Nanobody substitutions against a STAS/SEC14 domain-containing protein

The surface this nanobody covers is a patch of helices and adjoining loops, where hydrophobic side chains lie beside charged ones. It belongs to a STAS/SEC14 domain-containing protein from Cytophagales, and the sequence shown may be just one domain of that protein. All structures here are modeled, and their effects on binding are computed estimates that no experiment has checked.

Target sequence: MSILASFPTLVLHLHSGPSPALETEWLGFTGSKDFRRYLTAALELARQHRVRGWIANDQLLGAVRPTDLRWVAEHVLPTLAELGVVRFARLEAQETLNRMLIGHMYQNVTPALPLQEQSFADLTSARTWATELASPFTA

Starting nanobody (VHH) sequence: QVQLQESGGGLVQPGGSLRLSCAASGSIFDLDVMGWYRQAPGKQRELVAAILEEGFTIYADSVKGRFTISRDNAKNTVYLQMNSLKPEDTAVYYCTANGSDDSPTYWGQGTQVTVSS

In silico complex, binder last:
Amino acid sequence: MSILASFPTLVLHLHSGPSPALETEWLGFTGSKDFRRYLTAALELARQHRVRGWIANDQLLGAVRPTDLRWVAEHVLPTLAELGVVRFARLEAQETLNRMLIGHMYQNVTPALPLQEQSFADLTSARTWATELASPFTA
Amino acid sequence: QVQLQESGGGLVQPGGSLRLSCAASGSIFDLDVMGWYRQAPGKQRELVAAILEEGFTIYADSVKGRFTISRDNAKNTVYLQMNSLKPEDTAVYYCTANGSDDSPTYWGQGTQVTVSS
């Protein structure tokens, strides 16, 4: 695991494995401009490193705006699918309103995308799952 | 800067109803999310309900089916209709709002709700 970028409220990690993964480790409240800038940088790094997994660590993510969640749904998630991400692991936000808003967005969007989304209670399990090769006969 | 003013709290018997109101004033631009949190003595503050500008609603499991949140965007006011009240609903209820800017959450001063026989 290596750090690819570090912003005031987001650290981006690269995880090695049969399917490399990018992890977004949110550290607190992030205003809309920086939220979108940081995720745009993360998408470019995911493309450059040809990642196949994504780990959204939202445990410490501060309040998010519904308009930013709509942007994630309409831009970020489809872009991840287009660049070849097949496993999308997430750790839920600890803050209740964030957790419920973010969860609602995923439930409305991920059925339409060619990626597997899964929630995890612990970071080790999320990292392991996101870096495994997917196998049809181990479903 | 936004100020939030709650009203409608009070004492009610179990099974009764109350309606809370919260009016936002000040330098209001867009209030993306308005909502209610509550805190009982000795407990952590918890989400009760939230409502987005476009009308999508969120409820805590403990109040779902009994409480209804609504908002009047023209008046920048959020309401919480509380039906079938139980003693465990006793708490200070705080109005909250989040703007579309980078400001943190705004909080009201709270209104006491007491459910007692």

Residues are numbered sequentially along each chain, not by an antibody scheme. In the starting model, the binder's CDR1 residues D32 and V33 rest against target P66. From the framework, Y37 hydrogen bonds to target E95, and L47 lies against target T96 and L97. CDR2 covers target P66, L97, M100, L101 and H104, while CDR3 meets target G31, S32 and R65.

Every substitution is in the binder. Each trial is made from, and compared with, the baseline: the best design so far, which at first is the starting nanobody.

1. What does D101→E do in CDR3? It is predicted to leave binding about the same. Binder D101 makes a backbone hydrogen bond with target R65, whereas the glutamate, longer by one carbon, only brushes that arginine. Keeping a negative charge near R65 may be why the change is tolerated. The baseline stays as it is.

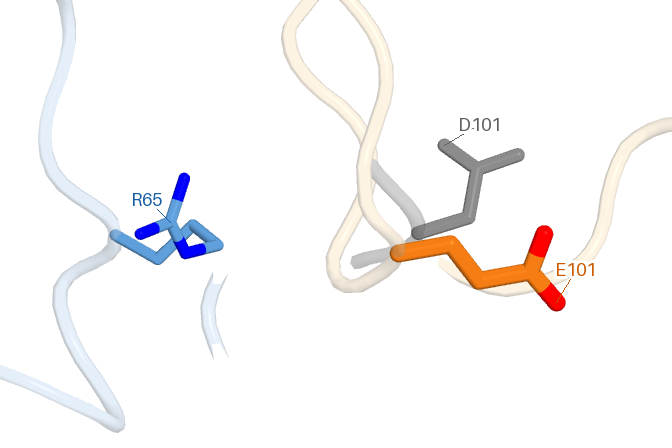
Binder D101→E beside target R65, with the old side chain in gray, the new one in orange and target residues in blue. Each close-up shows one of several predicted models, with close polar atoms joined by dashes; the discussion ignores those that don't recur across predictions.

2. How does the design fare with F56→W/D101→L? The pair is computed to be unfavorable and is not kept. In the baseline, binder F56 in CDR2 lies against target H104, and binder D101 has its backbone bond with target R65. The variant cannot be placed reliably on the target, so its contacts are unknown. A larger ring might fit poorly at H104, or leucine might be a poor neighbor for a charged arginine, but the two effects cannot be separated.

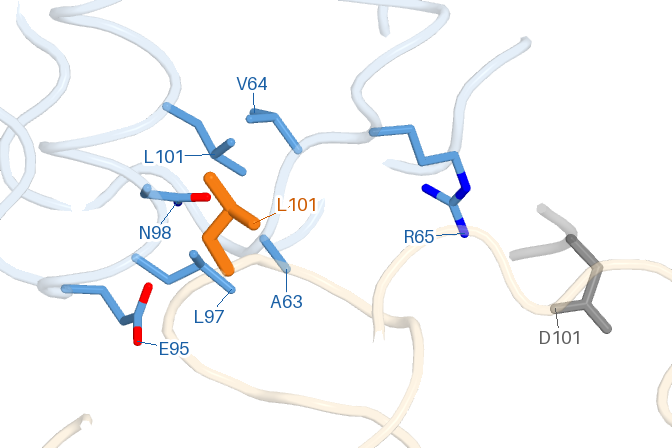
Binder D101→L, overlaid on the baseline pose, with target residues including V64, R65, E95 and L97.

3. What follows from Y59→R in CDR2? No appreciable change in affinity is expected. Tyrosine and arginine both make only glancing contact with target M100, which suggests that this position contributes little directly. Elsewhere, binder S100 loses its backbone hydrogen bond with target R65, at no evident overall cost. The baseline keeps Y59.

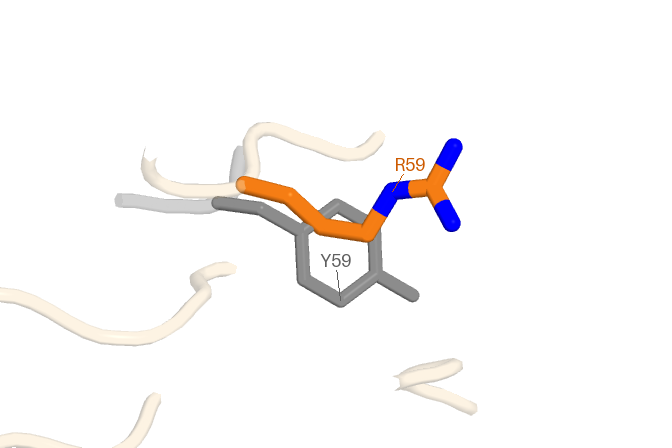
Binder Y59→R, with no target residue near enough to be drawn.

4. What happens when CDR2 takes L52→G/Y59→W? Together they are predicted to diminish binding, and both are dropped. Binder L52 sits against target P66 and L101, while binder Y59 just grazes target M100. The variant has no dependable bound model. Glycine removes the side chain and can loosen a loop, and tryptophan adds bulk at the edge of the site, so either could be responsible.

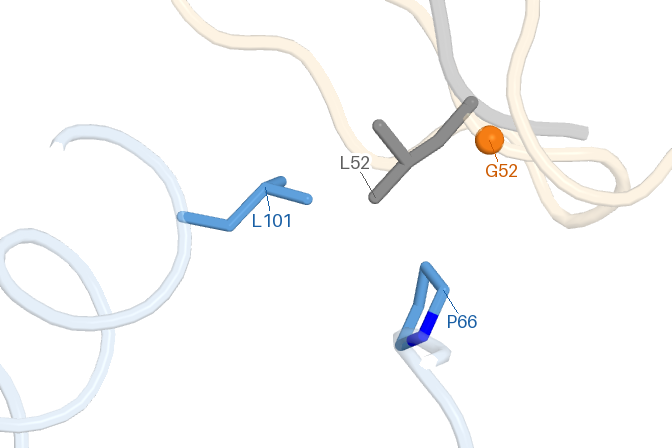
Binder L52→G with target P66 and L101.

5. And A50→K/F56→L, also in CDR2? This combination is expected to reduce affinity, so the baseline stands. The methyl group of binder A50 meets target L97, and the ring of binder F56 meets target H104. How the variant would sit is uncertain. Lysine would bring a long, charged chain to a hydrophobic contact, and leucine would give up a flat aromatic face. Both are plausible costs, though neither is tested alone.

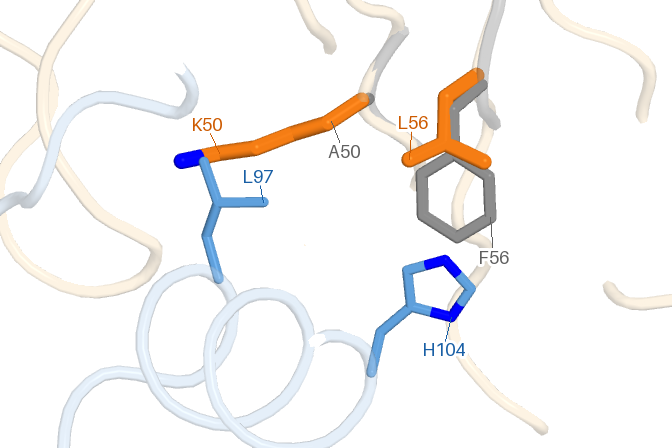
Binder A50→K and F56→L, overlaid on the baseline pose, with target L97 and H104.

6. What is the effect of D101→S/D102→R in CDR3? The double substitution is computed to be unfavorable and is discarded. Next to binder D101 and its backbone bond with target R65, binder D102 forms a salt bridge with the same arginine, rests on target G31 and hydrogen bonds to the backbone of target S32. No reliable arrangement emerges for the variant. Trading two negative charges for one positive charge may make the loop a poorer partner for R65.

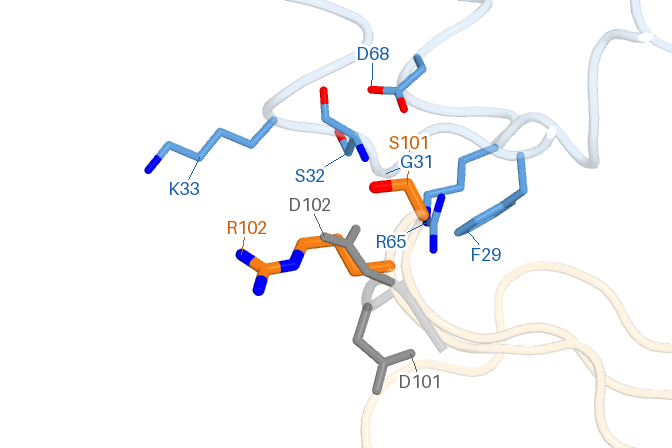
Binder D101→S and D102→R, overlaid on the baseline pose, with target residues including G31, S32, K33 and R65.

7. What does D101→W do by itself? Tryptophan here is predicted to diminish binding, and the baseline keeps its aspartate. The modeled complex becomes too uncertain to show what replaces the backbone bond with target R65. Since glutamate is tolerated at this position, the likely trouble is the bulky ring, the missing negative charge, or both.

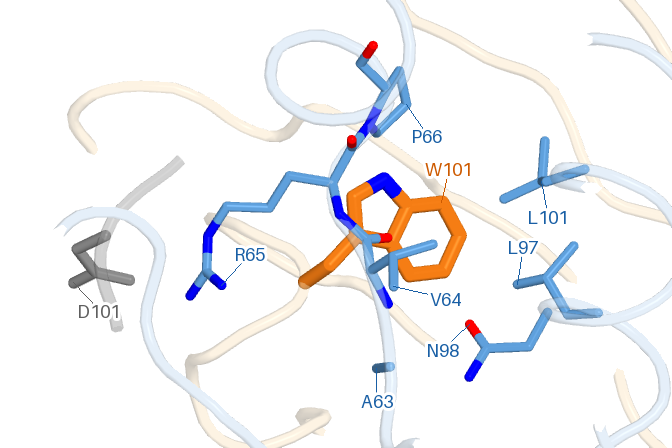
Binder D101→W, overlaid on the baseline pose, with target residues including V64, R65, P66 and L97.

8. How does D102→R fare as a single substitution? Affinity is expected to fall, and the change is not carried forward. The variant lacks a trustworthy pose, but an arginine cannot reproduce the aspartate's salt bridge with target R65 and might repel that residue instead. This substitution is enough to do harm alone, so it could account for trial 6 without any contribution from D101→S.

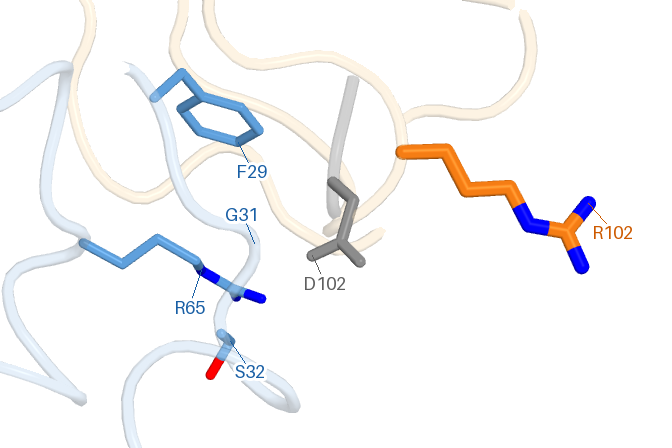
Binder D102→R with target F29, G31, S32 and R65.

9. What comes of Y59→W/N98→A? The pair is computed to be unfavorable, leaving the baseline unchanged. Binder Y59 has only a light contact with target M100, and binder N98, in CDR3, only a light one with target A63. Such slender contacts do not explain the result, and the variant's placement is unresolved. Y59→W also appears in trial 4, but with a partner each time, so it cannot be singled out.

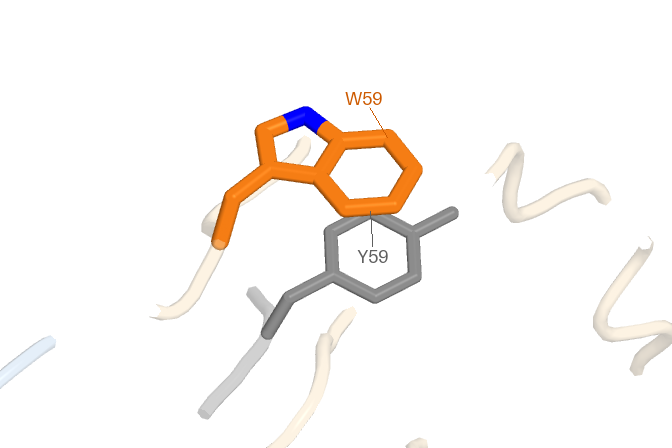
Binder Y59→W, with no target residue close enough to appear.

10. What about L52→T in CDR2? Threonine is predicted to boost binding, and this variant becomes the baseline. Where leucine presses against target P66 and L101, the smaller, more polar threonine only skims them. Binder S100 also loses its backbone hydrogen bond with target R65. The contacts therefore do not explain the gain. A short, branched side chain may suit the local backbone or let its neighbors settle more easily, but that is conjecture.

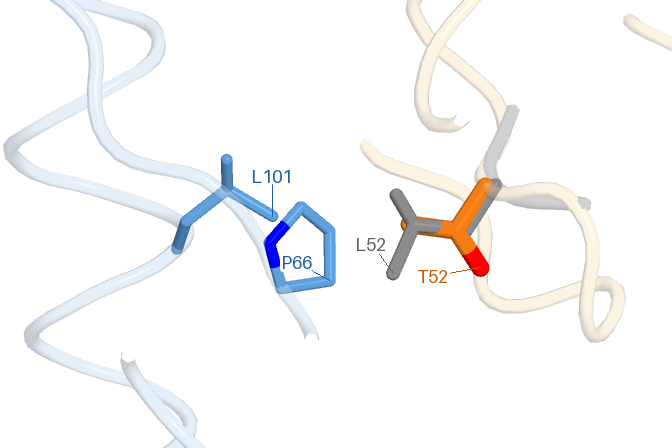
Binder L52→T with target P66 and L101.

11. How does the baseline respond to A50→L/S100→Q? The pair is expected to reduce affinity sharply and is set aside. In this baseline, binder A50 lightly touches target L97, and binder S100 in CDR3 lightly touches target R65. Both replacements are larger, and the variant has no dependable bound model. As in trial 5, a bigger residue at position 50 accompanies a predicted loss, which hints at limited room beside L97, although the glutamine could also be responsible.

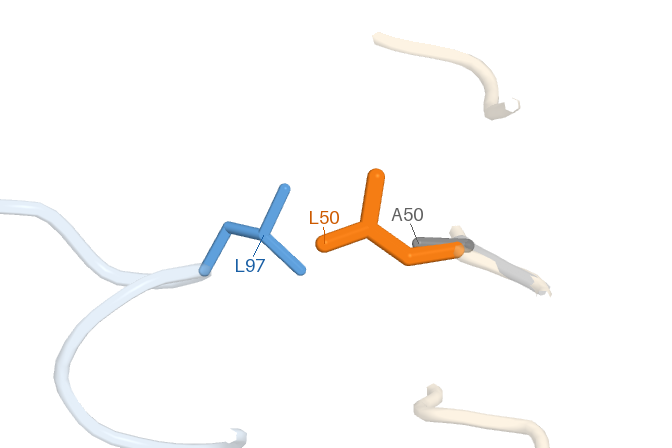
Binder A50→L, overlaid on the baseline pose, with target L97.

12. What does I58→V change in CDR2? It is computed to be roughly neutral. Binder I58 lies against both target M100 and L101, while valine, one carbon smaller, keeps only the contact with M100. A branched hydrophobic residue on that methionine seems to be sufficient here. The baseline retains I58.

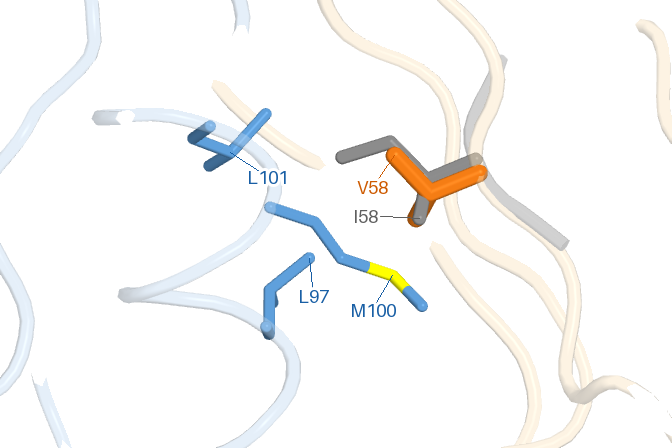
Binder I58→V with target L97, M100 and L101.

13. What results from S100→N in CDR3? It is predicted to boost binding greatly, and it joins L52→T in the baseline. Serine grazes target R65, and asparagine grazes both R65 and target F29. Other contacts shift too: binder D32 gains a hydrogen bond to target T67, while binder D102 loses its bond to the backbone of target S32. The asparagine's own contacts seem too slight for so large an effect, which may instead reflect a change in how the nanobody sits.

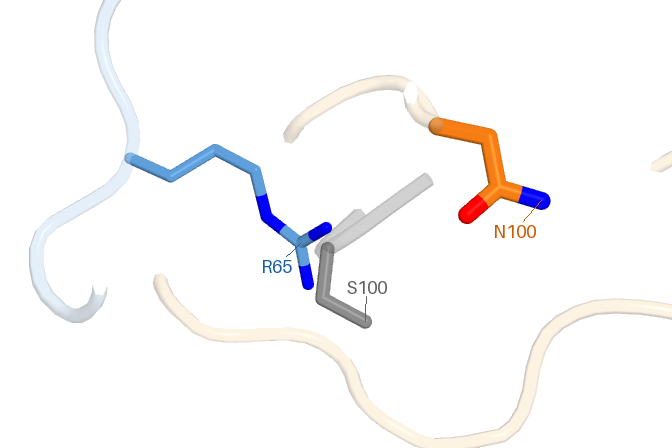
Binder S100→N beside target R65, with the earlier binder overlaid on the variant's pose.

14. What does D102→R do with T52 and N100 in place? It is computed to be strongly unfavorable, and the aspartate stays. In this baseline, binder D102 merely brushes target F29, so the loss of a salt bridge cannot be the explanation. The variant again cannot be placed reliably. Taken with trial 8, this suggests that a long, positive side chain is unwelcome near target R65, whatever contacts the aspartate makes.

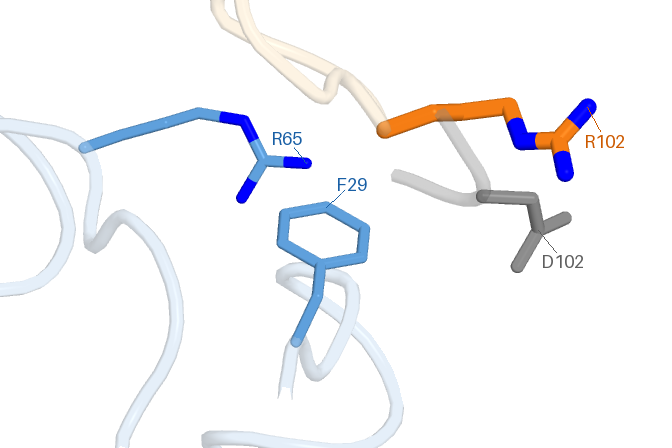
Binder D102→R with target F29 and R65.

15. What happens when CDR3 takes N98→R/N100→S? The pair is expected to enhance affinity and becomes the baseline. Binder N98 has no steady contact with the target, but the arginine lies along target A63 and L97, forms a salt bridge with target E95, and hydrogen bonds to the backbone of target V64 and to the target's own N98. Its long chain and charged tip suit this mix of nonpolar and polar groups. At binder position 100, light contacts with target F29 and R65 give way to light ones with target S32 and R65. Because serine is restored, this design differs from that of trial 10 only by N98→R, so the predicted gain over that design belongs to the arginine. Whether the return to serine itself helps is unknown.

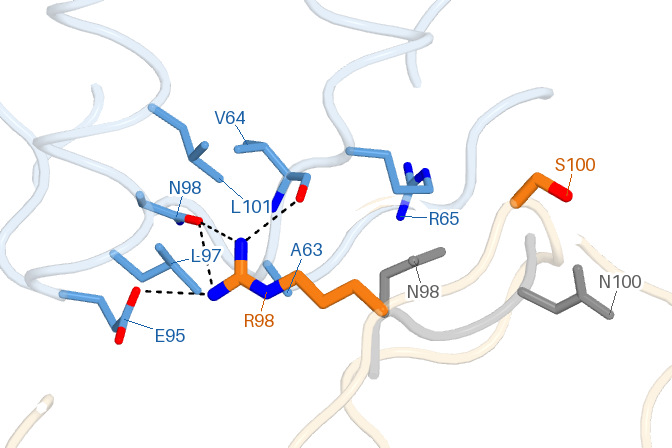
Binder N98→R and N100→S with target residues including A63, V64, E95, L97 and N98.

16. What is the effect of E53→I/D101→E? Binding is predicted to diminish, and neither substitution is kept. Binder position 53, in CDR2, has no steady target contact as either glutamate or isoleucine. Binder E101 makes a backbone hydrogen bond with target R65, which D101 only grazes in this baseline, but binder P104 loses its contact with target F29. That loss may contribute, as may the removal of a charge at position 53. D101→E is neutral in trial 1, but the surrounding residues now differ, so the blame cannot be assigned to E53→I alone.

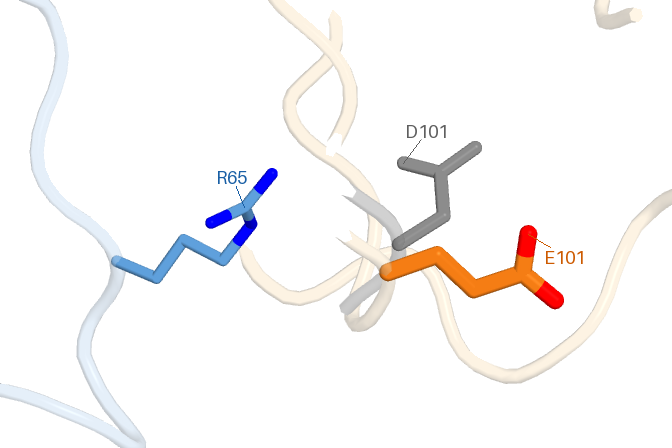
Binder D101→E beside target R65.

The best design overall comes from trial 15. It differs from the starting nanobody by L52→T/N98→R, is predicted to bind far better, and has a confidently modeled interface.

Final nanobody sequence: QVQLQESGGGLVQPGGSLRLSCAASGSIFDLDVMGWYRQAPGKQRELVAAITEEGFTIYADSVKGRFTISRDNAKNTVYLQMNSLKPEDTAVYYCTARGSDDSPTYWGQGTQVTVSS

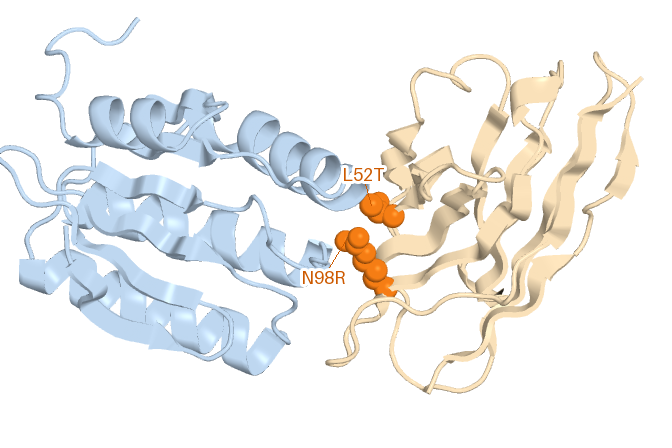
The whole final complex, with the target in pale blue, the binder in pale orange and the side chains that differ from the start as orange spheres.

Against this target, the predictions favor a binder that covers the hydrophobic helical surface and supplies polar partners around it. In the final model, binder L47 and A50 meet target L97, with L47 also on target T96. Binder I58 covers target M100 and L101, and binder F56 lies against target H104. Binder D32 and V33 rest on target P66, and binder P104 on target F29. The polar links run from binder Y37 to target E95, binder D32 to target T67, binder E54 to target R70, and binder D102 to the backbone of target S32.

The clearest chemical preference is for arginine at binder position 98, where one side chain reaches target A63, V64, E95, L97 and N98. The predictions also favor threonine over leucine at binder position 52, accept isoleucine or valine at 58, and support keeping aspartates at 101 and 102 near target R65. Asparagine at 100 is favorable alongside binder N98 but untested alongside R98. The substitutions to avoid are arginine at 102 and tryptophan at 101. Larger residues at 50, glycine at 52, tryptophan at 59 and replacements for F56 call for caution, though they are computed to be unfavorable only in combination with other changes.